# Editing a minibinder against a cyclic nucleotide-binding domain

Our target is a cyclic nucleotide-binding domain-containing protein from Rhodospirillales.

Target sequence: MAKPVMNRKIIPANSVIFHEGDVGNKAYLLKSGKVRITTTKEGEVVLLTTVMPNQLFGELALLDGSPRSATAIALEQCEVVIVRPEDIERQLDGVDEFMRYWVTYLTQRIKDLSKRVEQ

Starting minibinder: DEEDEIEELLRLYEAFARFLREFFRSGGGDWDDESLFFFSFLFSLFYRVVVLDVEIIRERRAEEEEEEEEEE

Every structure here, and every verdict on whether binding strengthens, weakens or holds, is computed rather than measured.

## F16N, F23W, S40Q and L45A

We begin with F16N and F23W in the binder's first helix, and S40Q and L45A in its second. Predicted affinity rises. Gln40 reaches further than serine, hydrogen bonding to the backbone of target Asn54 and Leu56. Ala45 keeps only target Leu106 from leucine's broad hydrophobic patch, while binder Leu42 and Phe46 gain contacts nearby, perhaps because the helix settles differently. Positions 16 and 23 make no steady contact. All four edits enter the current lead.

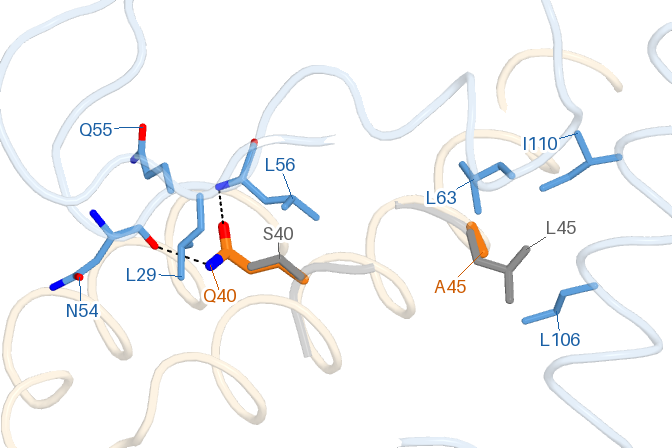
L45A and S40Q near target Asn54, Leu56 and Leu106, with old side chains gray, new ones orange and target residues blue. The close-ups each come from a single predicted structure, whose polar contacts are dashed; the description keeps to bonds found in a majority of the models.

## D33I, E34Y, F38Q and V49F

Next come D33I, E34Y, F38Q and V49F, all in the second helix. The modelled interface deteriorates sharply, leaving no reliable pose. The mutant gives up Asp33's salt bridges to target Arg8 and Lys31 and Glu34's to target Arg90. It also puts polar glutamine where Phe38 meets target Leu92 and Val95, and adds bulk beside target Ile110. Any of these could be responsible.

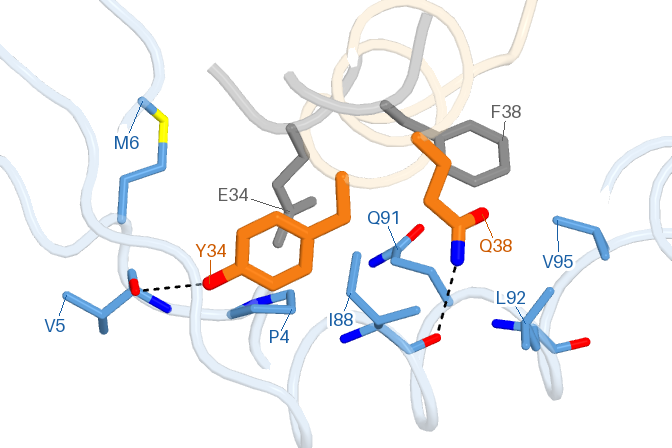
E34Y and F38Q near target Gln91, Leu92 and Val95.

## E34G, L42T and F46I

Together, E34G, L42T and F46I are predicted to be helpful. Gly34 surrenders the salt bridge to target Arg90, Thr42 only grazes target Val103, and Ile46 stays against target Leu106. But look at the first helix: Asn16, Phe19 and Trp23 now meet target Trp102, Phe98 and Val95, respectively. Trimming the second helix may let the first approach. We keep all three edits.

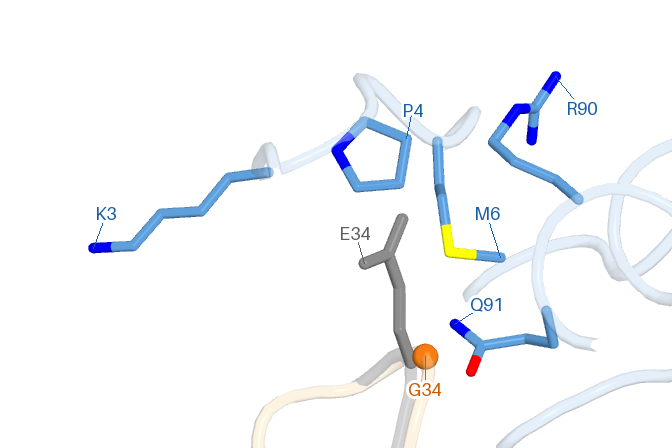
E34G near target Met6, Arg90 and Gln91.

## F37H and S44V

With F37H and S44V, both in the second helix, predicted affinity falls steeply, and no convincing complex forms. Histidine brings a polar ring to where Phe37 rests on target Met6, Val83 and Ile88. Valine cannot make Ser44's hydrogen bond to target Glu59. Either mismatch could matter.

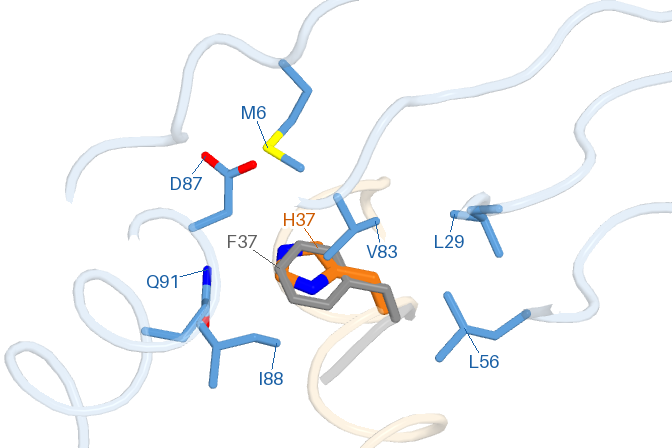
F37H among target Met6, Val83 and Ile88.

## F19Y, F41L and L52Y

This mutant carries F19Y, F41L and L52Y, and is predicted to be very harmful. With no trustworthy pose, we can only reason from the current lead. Phe19 lies on target Phe98 and Met99, Phe41 among target Leu62, Leu63 and Ile88, and Leu52 against target Ile110 and Leu113. The tyrosines may push hydroxyls into these greasy sites, while leucine may underfill the space at 41.

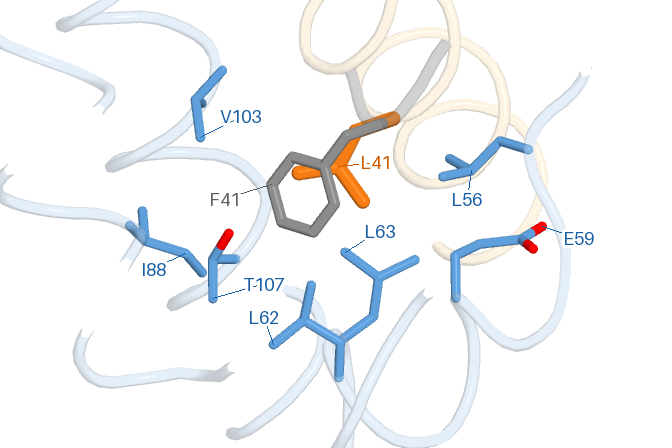
F41L among target Leu62, Leu63 and Ile88.

## E8A and F37A

Now take E8A in the first helix and F37A in the second. The modelled interface improves. Position 8 stays clear of the target, and Ala37 retains only target Val83 from the ring's many partners. Meanwhile, binder Asp33 gains target Val81 and Phe38 gains target Val103, although Asp53 leaves target Leu113. Removing the ring may let its neighbours sit closer. Both edits join the current lead.

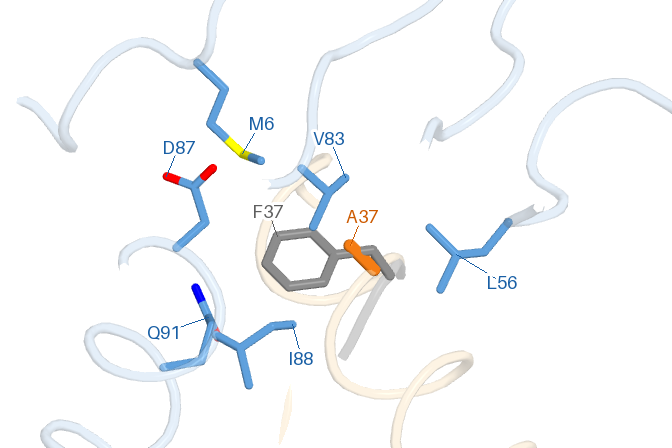
F37A near target Met6, Val83 and Ile88.

## W23N and A45N

Predicted affinity drops a long way with W23N and A45N. In the first helix, Asn23 keeps target Met99 but loses Val95. In the second, Asn45 touches target Ile110 instead of Leu106, and binder Phe41 loses target Thr107. Both amides face hydrophobic surface, which probably offers little in return for the water they shed. We discard the pair.

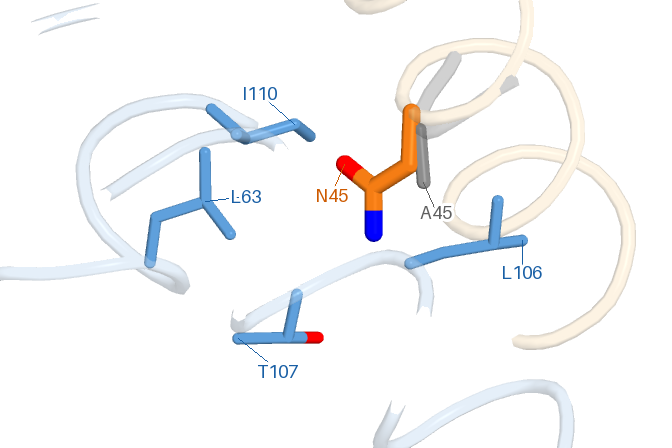
A45N near target Leu63, Leu106 and Ile110.

## N16S, D30P and F41L

The combination of N16S, D30P and F41L is predicted to be harmful. Ser16 still touches target Trp102, but proline in the connecting loop removes Asp30's salt bridge to target Lys3. Leu41 keeps target Leu62, Leu63 and Ile88, trading Thr107 for Glu59. So leucine can occupy this site, though perhaps less snugly than the ring, and the lost charge pair may also cost something.

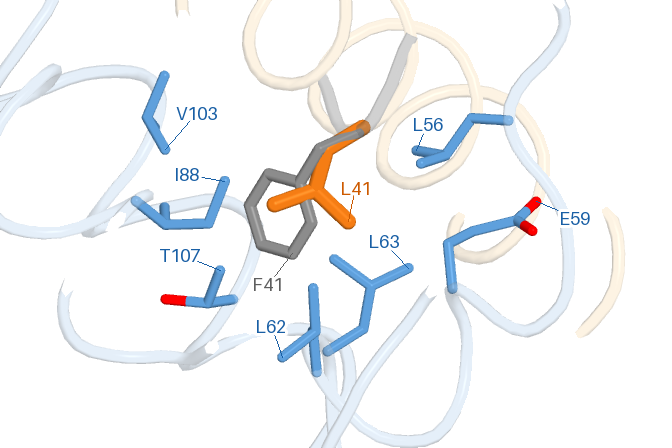
F41L near target Glu59, Leu63 and Thr107.

## F19L, A45F and I56A

What about F19L, A45F and I56A? The modelled interface deteriorates severely, with no dependable placement for the binder. In the current lead, Phe19 covers target Phe98, Met99 and Trp102, and Ile56 covers target Leu113, Arg116 and Val117. Shrinking them probably sacrifices packing, while a ring replacing Ala45 may crowd target Leu106.

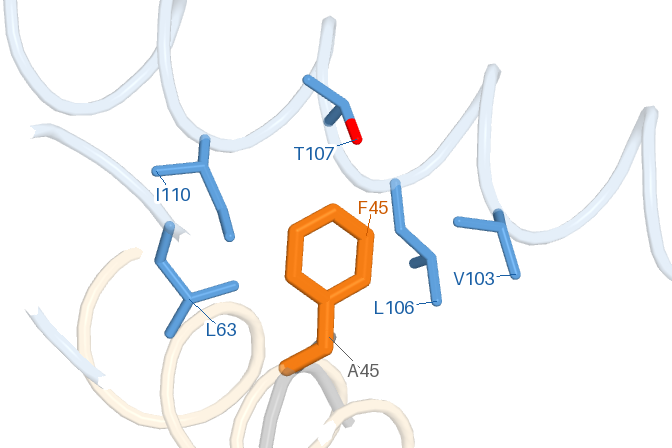
A45F near target Leu63, Val103 and Leu106.

## D33Y, A37M and F38E

Here we have D33Y, A37M and F38E, clustered early in the second helix. Predicted affinity plunges, and the pose becomes uncertain. Tyrosine removes the charge facing target Arg8 and Lys31, and methionine restores bulk beside target Val83. Glutamate puts a charge where Phe38 meets target Leu92, Val95 and Val103, which is likely costly to bury.

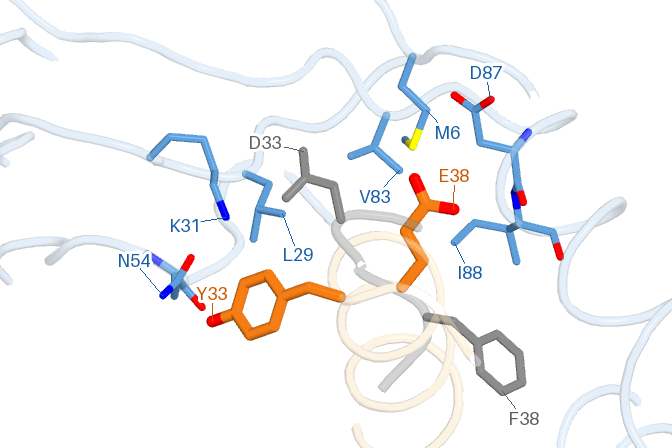
F38E and D33Y, laid onto the earlier design's pose, with target Leu29, Lys31 and Ile88.

## L36E and L52I

L36E and L52I lie toward opposite ends of the interface, and together they are predicted to be harmful. Glu36 keeps target Leu29 and Asn54 but places a charge against that leucine. Ile52 holds target Ile110 and Leu113 yet loses Ser114 and Val117, and binder Ile46, Val49 and Ile56 also shed contacts. Isoleucine branches nearer the backbone, which may spoil the fit. The current lead stands.

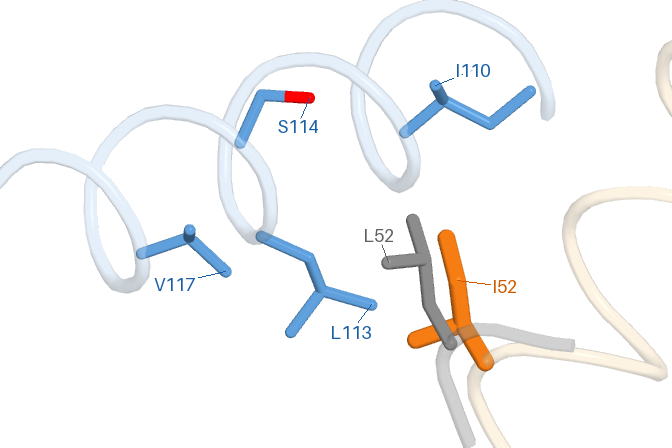
L52I beside target Ile110, Leu113, Ser114 and Val117.

## D53E and E59R

Further along the second helix we make D53E and E59R, and predicted affinity rises. Glu53 preserves the salt bridge to target Arg109, and its longer chain also rests on target Leu113. Binder Glu59 has no steady partner, whereas Arg59 lies against target Val117 and hydrogen bonds to its backbone. Binder Arg48 also picks up target Leu60. Extra reach plausibly helps at both positions, and both edits go forward.

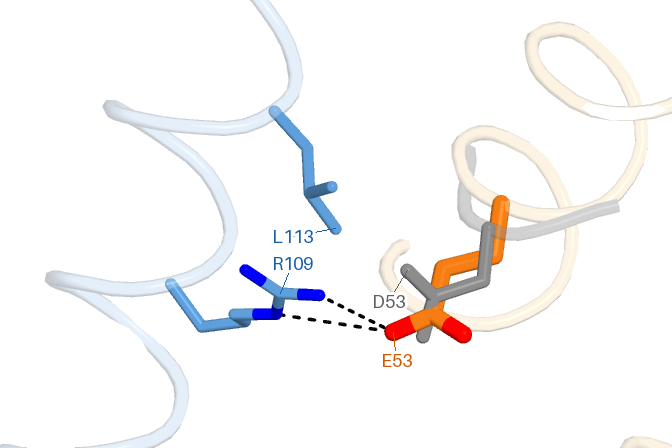
D53E beside target Arg109 and Leu113.

## I56L and E68A

The pair I56L and E68A is predicted to be harmless, with no clear gain. Binder Leu56 keeps target Arg116 and Val117 but lets go of Leu113. Position 68, near the binder's end, has no steady contact either way. The current lead is unchanged.

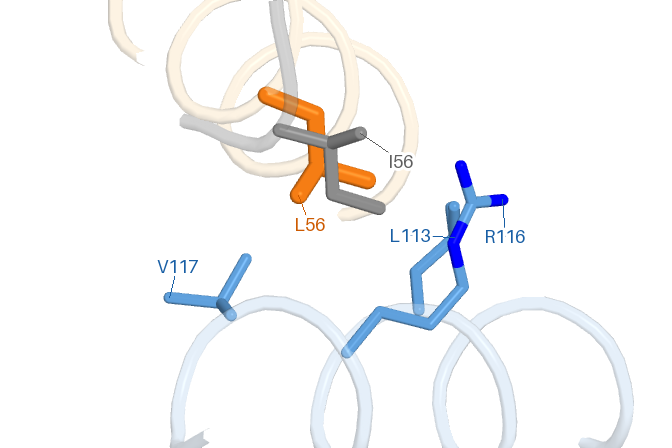
I56L near target Leu113, Arg116 and Val117.

## L20E, A37E and F41I

Under L20E, A37E and F41I, the modelled interface deteriorates drastically, and no credible pose emerges. The glutamates replace nonpolar groups lying against target Trp102 and Val83, where charge is probably unwelcome. Isoleucine may also fail to fill Phe41's place among target Leu62, Leu63 and Ile88. We cannot separate these effects.

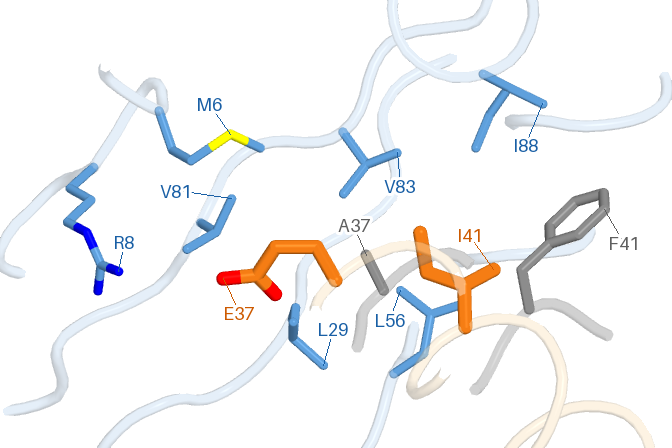
F41I and A37E near target Leu56, Val83 and Ile88.

## D30N, S35D and I56L

Predicted affinity holds about steady with D30N, S35D and I56L. In the loop, Asp30 now only brushes target Lys3, so asparagine has little to lose, and position 35 merely skims target Gln91 in either form. Binder Leu56 again misses target Leu113, and Gln40 loses its hydrogen bond to target Asn54, without an evident penalty. We carry none of these forward.

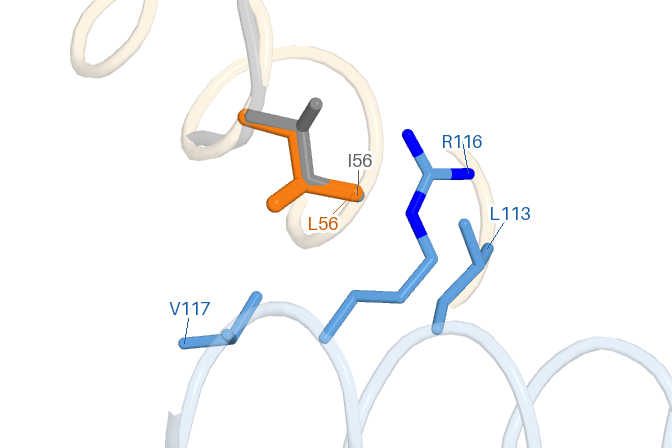
I56L with target Leu113, Arg116 and Val117.

## D33I and Q40L

D33I and Q40L make two polar sites in the second helix hydrophobic, and the result is predicted to be very harmful. Ile33 touches target Lys31 and Val81, but the salt bridges to Arg8 and Lys31 are gone. Leu40 rests on target Leu56 without bonding to the backbone of Asn54. Hydrogen bonds from binder Asn16 to target Trp102 and binder Ser44 to target Glu59 vanish too. Packing alone apparently cannot replace this polar network.

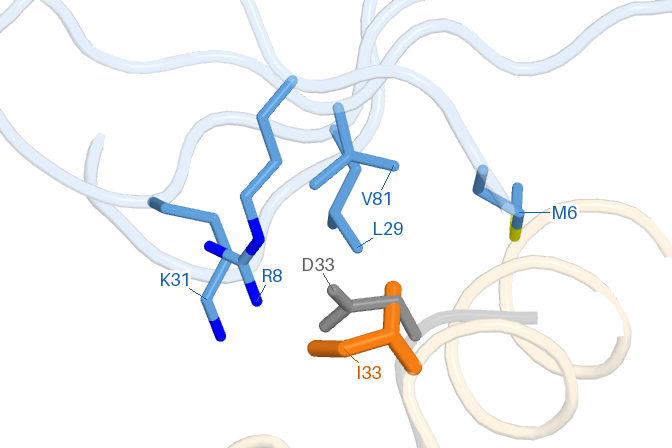
D33I near target Arg8, Lys31 and Val81.

## E7A and I56L

With E7A and I56L, the modelled interface is about as good as before. Position 7, in the first helix, makes no steady contact, and binder Leu56 once more keeps target Arg116 and Val117 while losing Leu113. That contact appears dispensable, and the current lead stays.

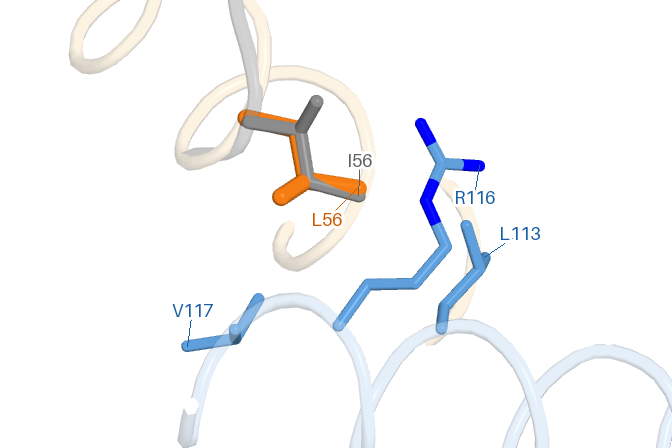
I56L alongside target Leu113, Arg116 and Val117.

## What this target wants from a binder

The best design overall is the mutant that adds D53E and E59R. It carries E8A, F16N, F23W, E34G, F37A, S40Q, L42T, L45A, F46I, D53E and E59R. Its interface is confidently modelled, and its predicted affinity is far above the starting design's.

Final sequence: DEEDEIEALLRLYEANARFLREWFRSGGGDWDDGSLAFFQFTFSAIYRVVVLEVEIIRRRRAEEEEEEEEEE

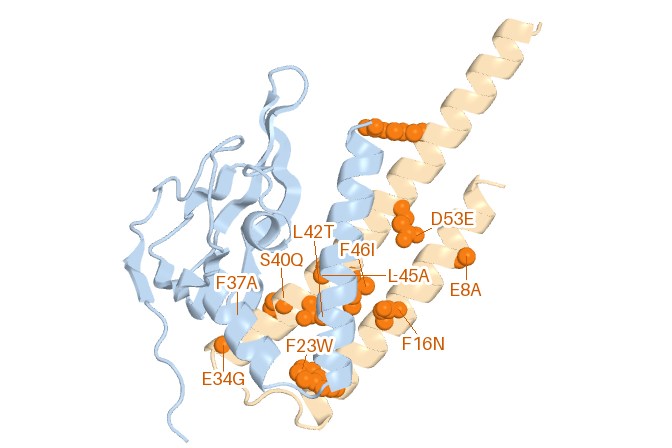
The whole final complex, with the target pale blue, the binder pale orange and side chains that differ from the start as orange spheres.

Because the edits come in groups, the lesson at any one position is an inference. The predictions favor a hydrophobic core on the second helix: Phe38 against target Leu92, Val95 and Val103, Phe41 among target Leu62, Leu63 and Ile88, and Leu52 along target Ile110 and Leu113. Either isoleucine or leucine serves at binder position 56. Alanine is favored at 37 and 45, apparently leaving room for close packing. From the first helix, Phe19, Leu20 and Trp23 cover the target patch running from Val95 to Trp102.

Around that core, the predictions favor matched polar partners: Asp33 for target Arg8 and Lys31, Gln40 for the backbone of target Asn54, Ser44 for target Glu59, Glu53 for target Arg109, and Arg59 for the backbone of target Val117. They argue against charges or amides on the hydrophobic patches, renewed bulk at 37 or 45, a smaller side chain at 41, and trading those polar partners for hydrophobic ones.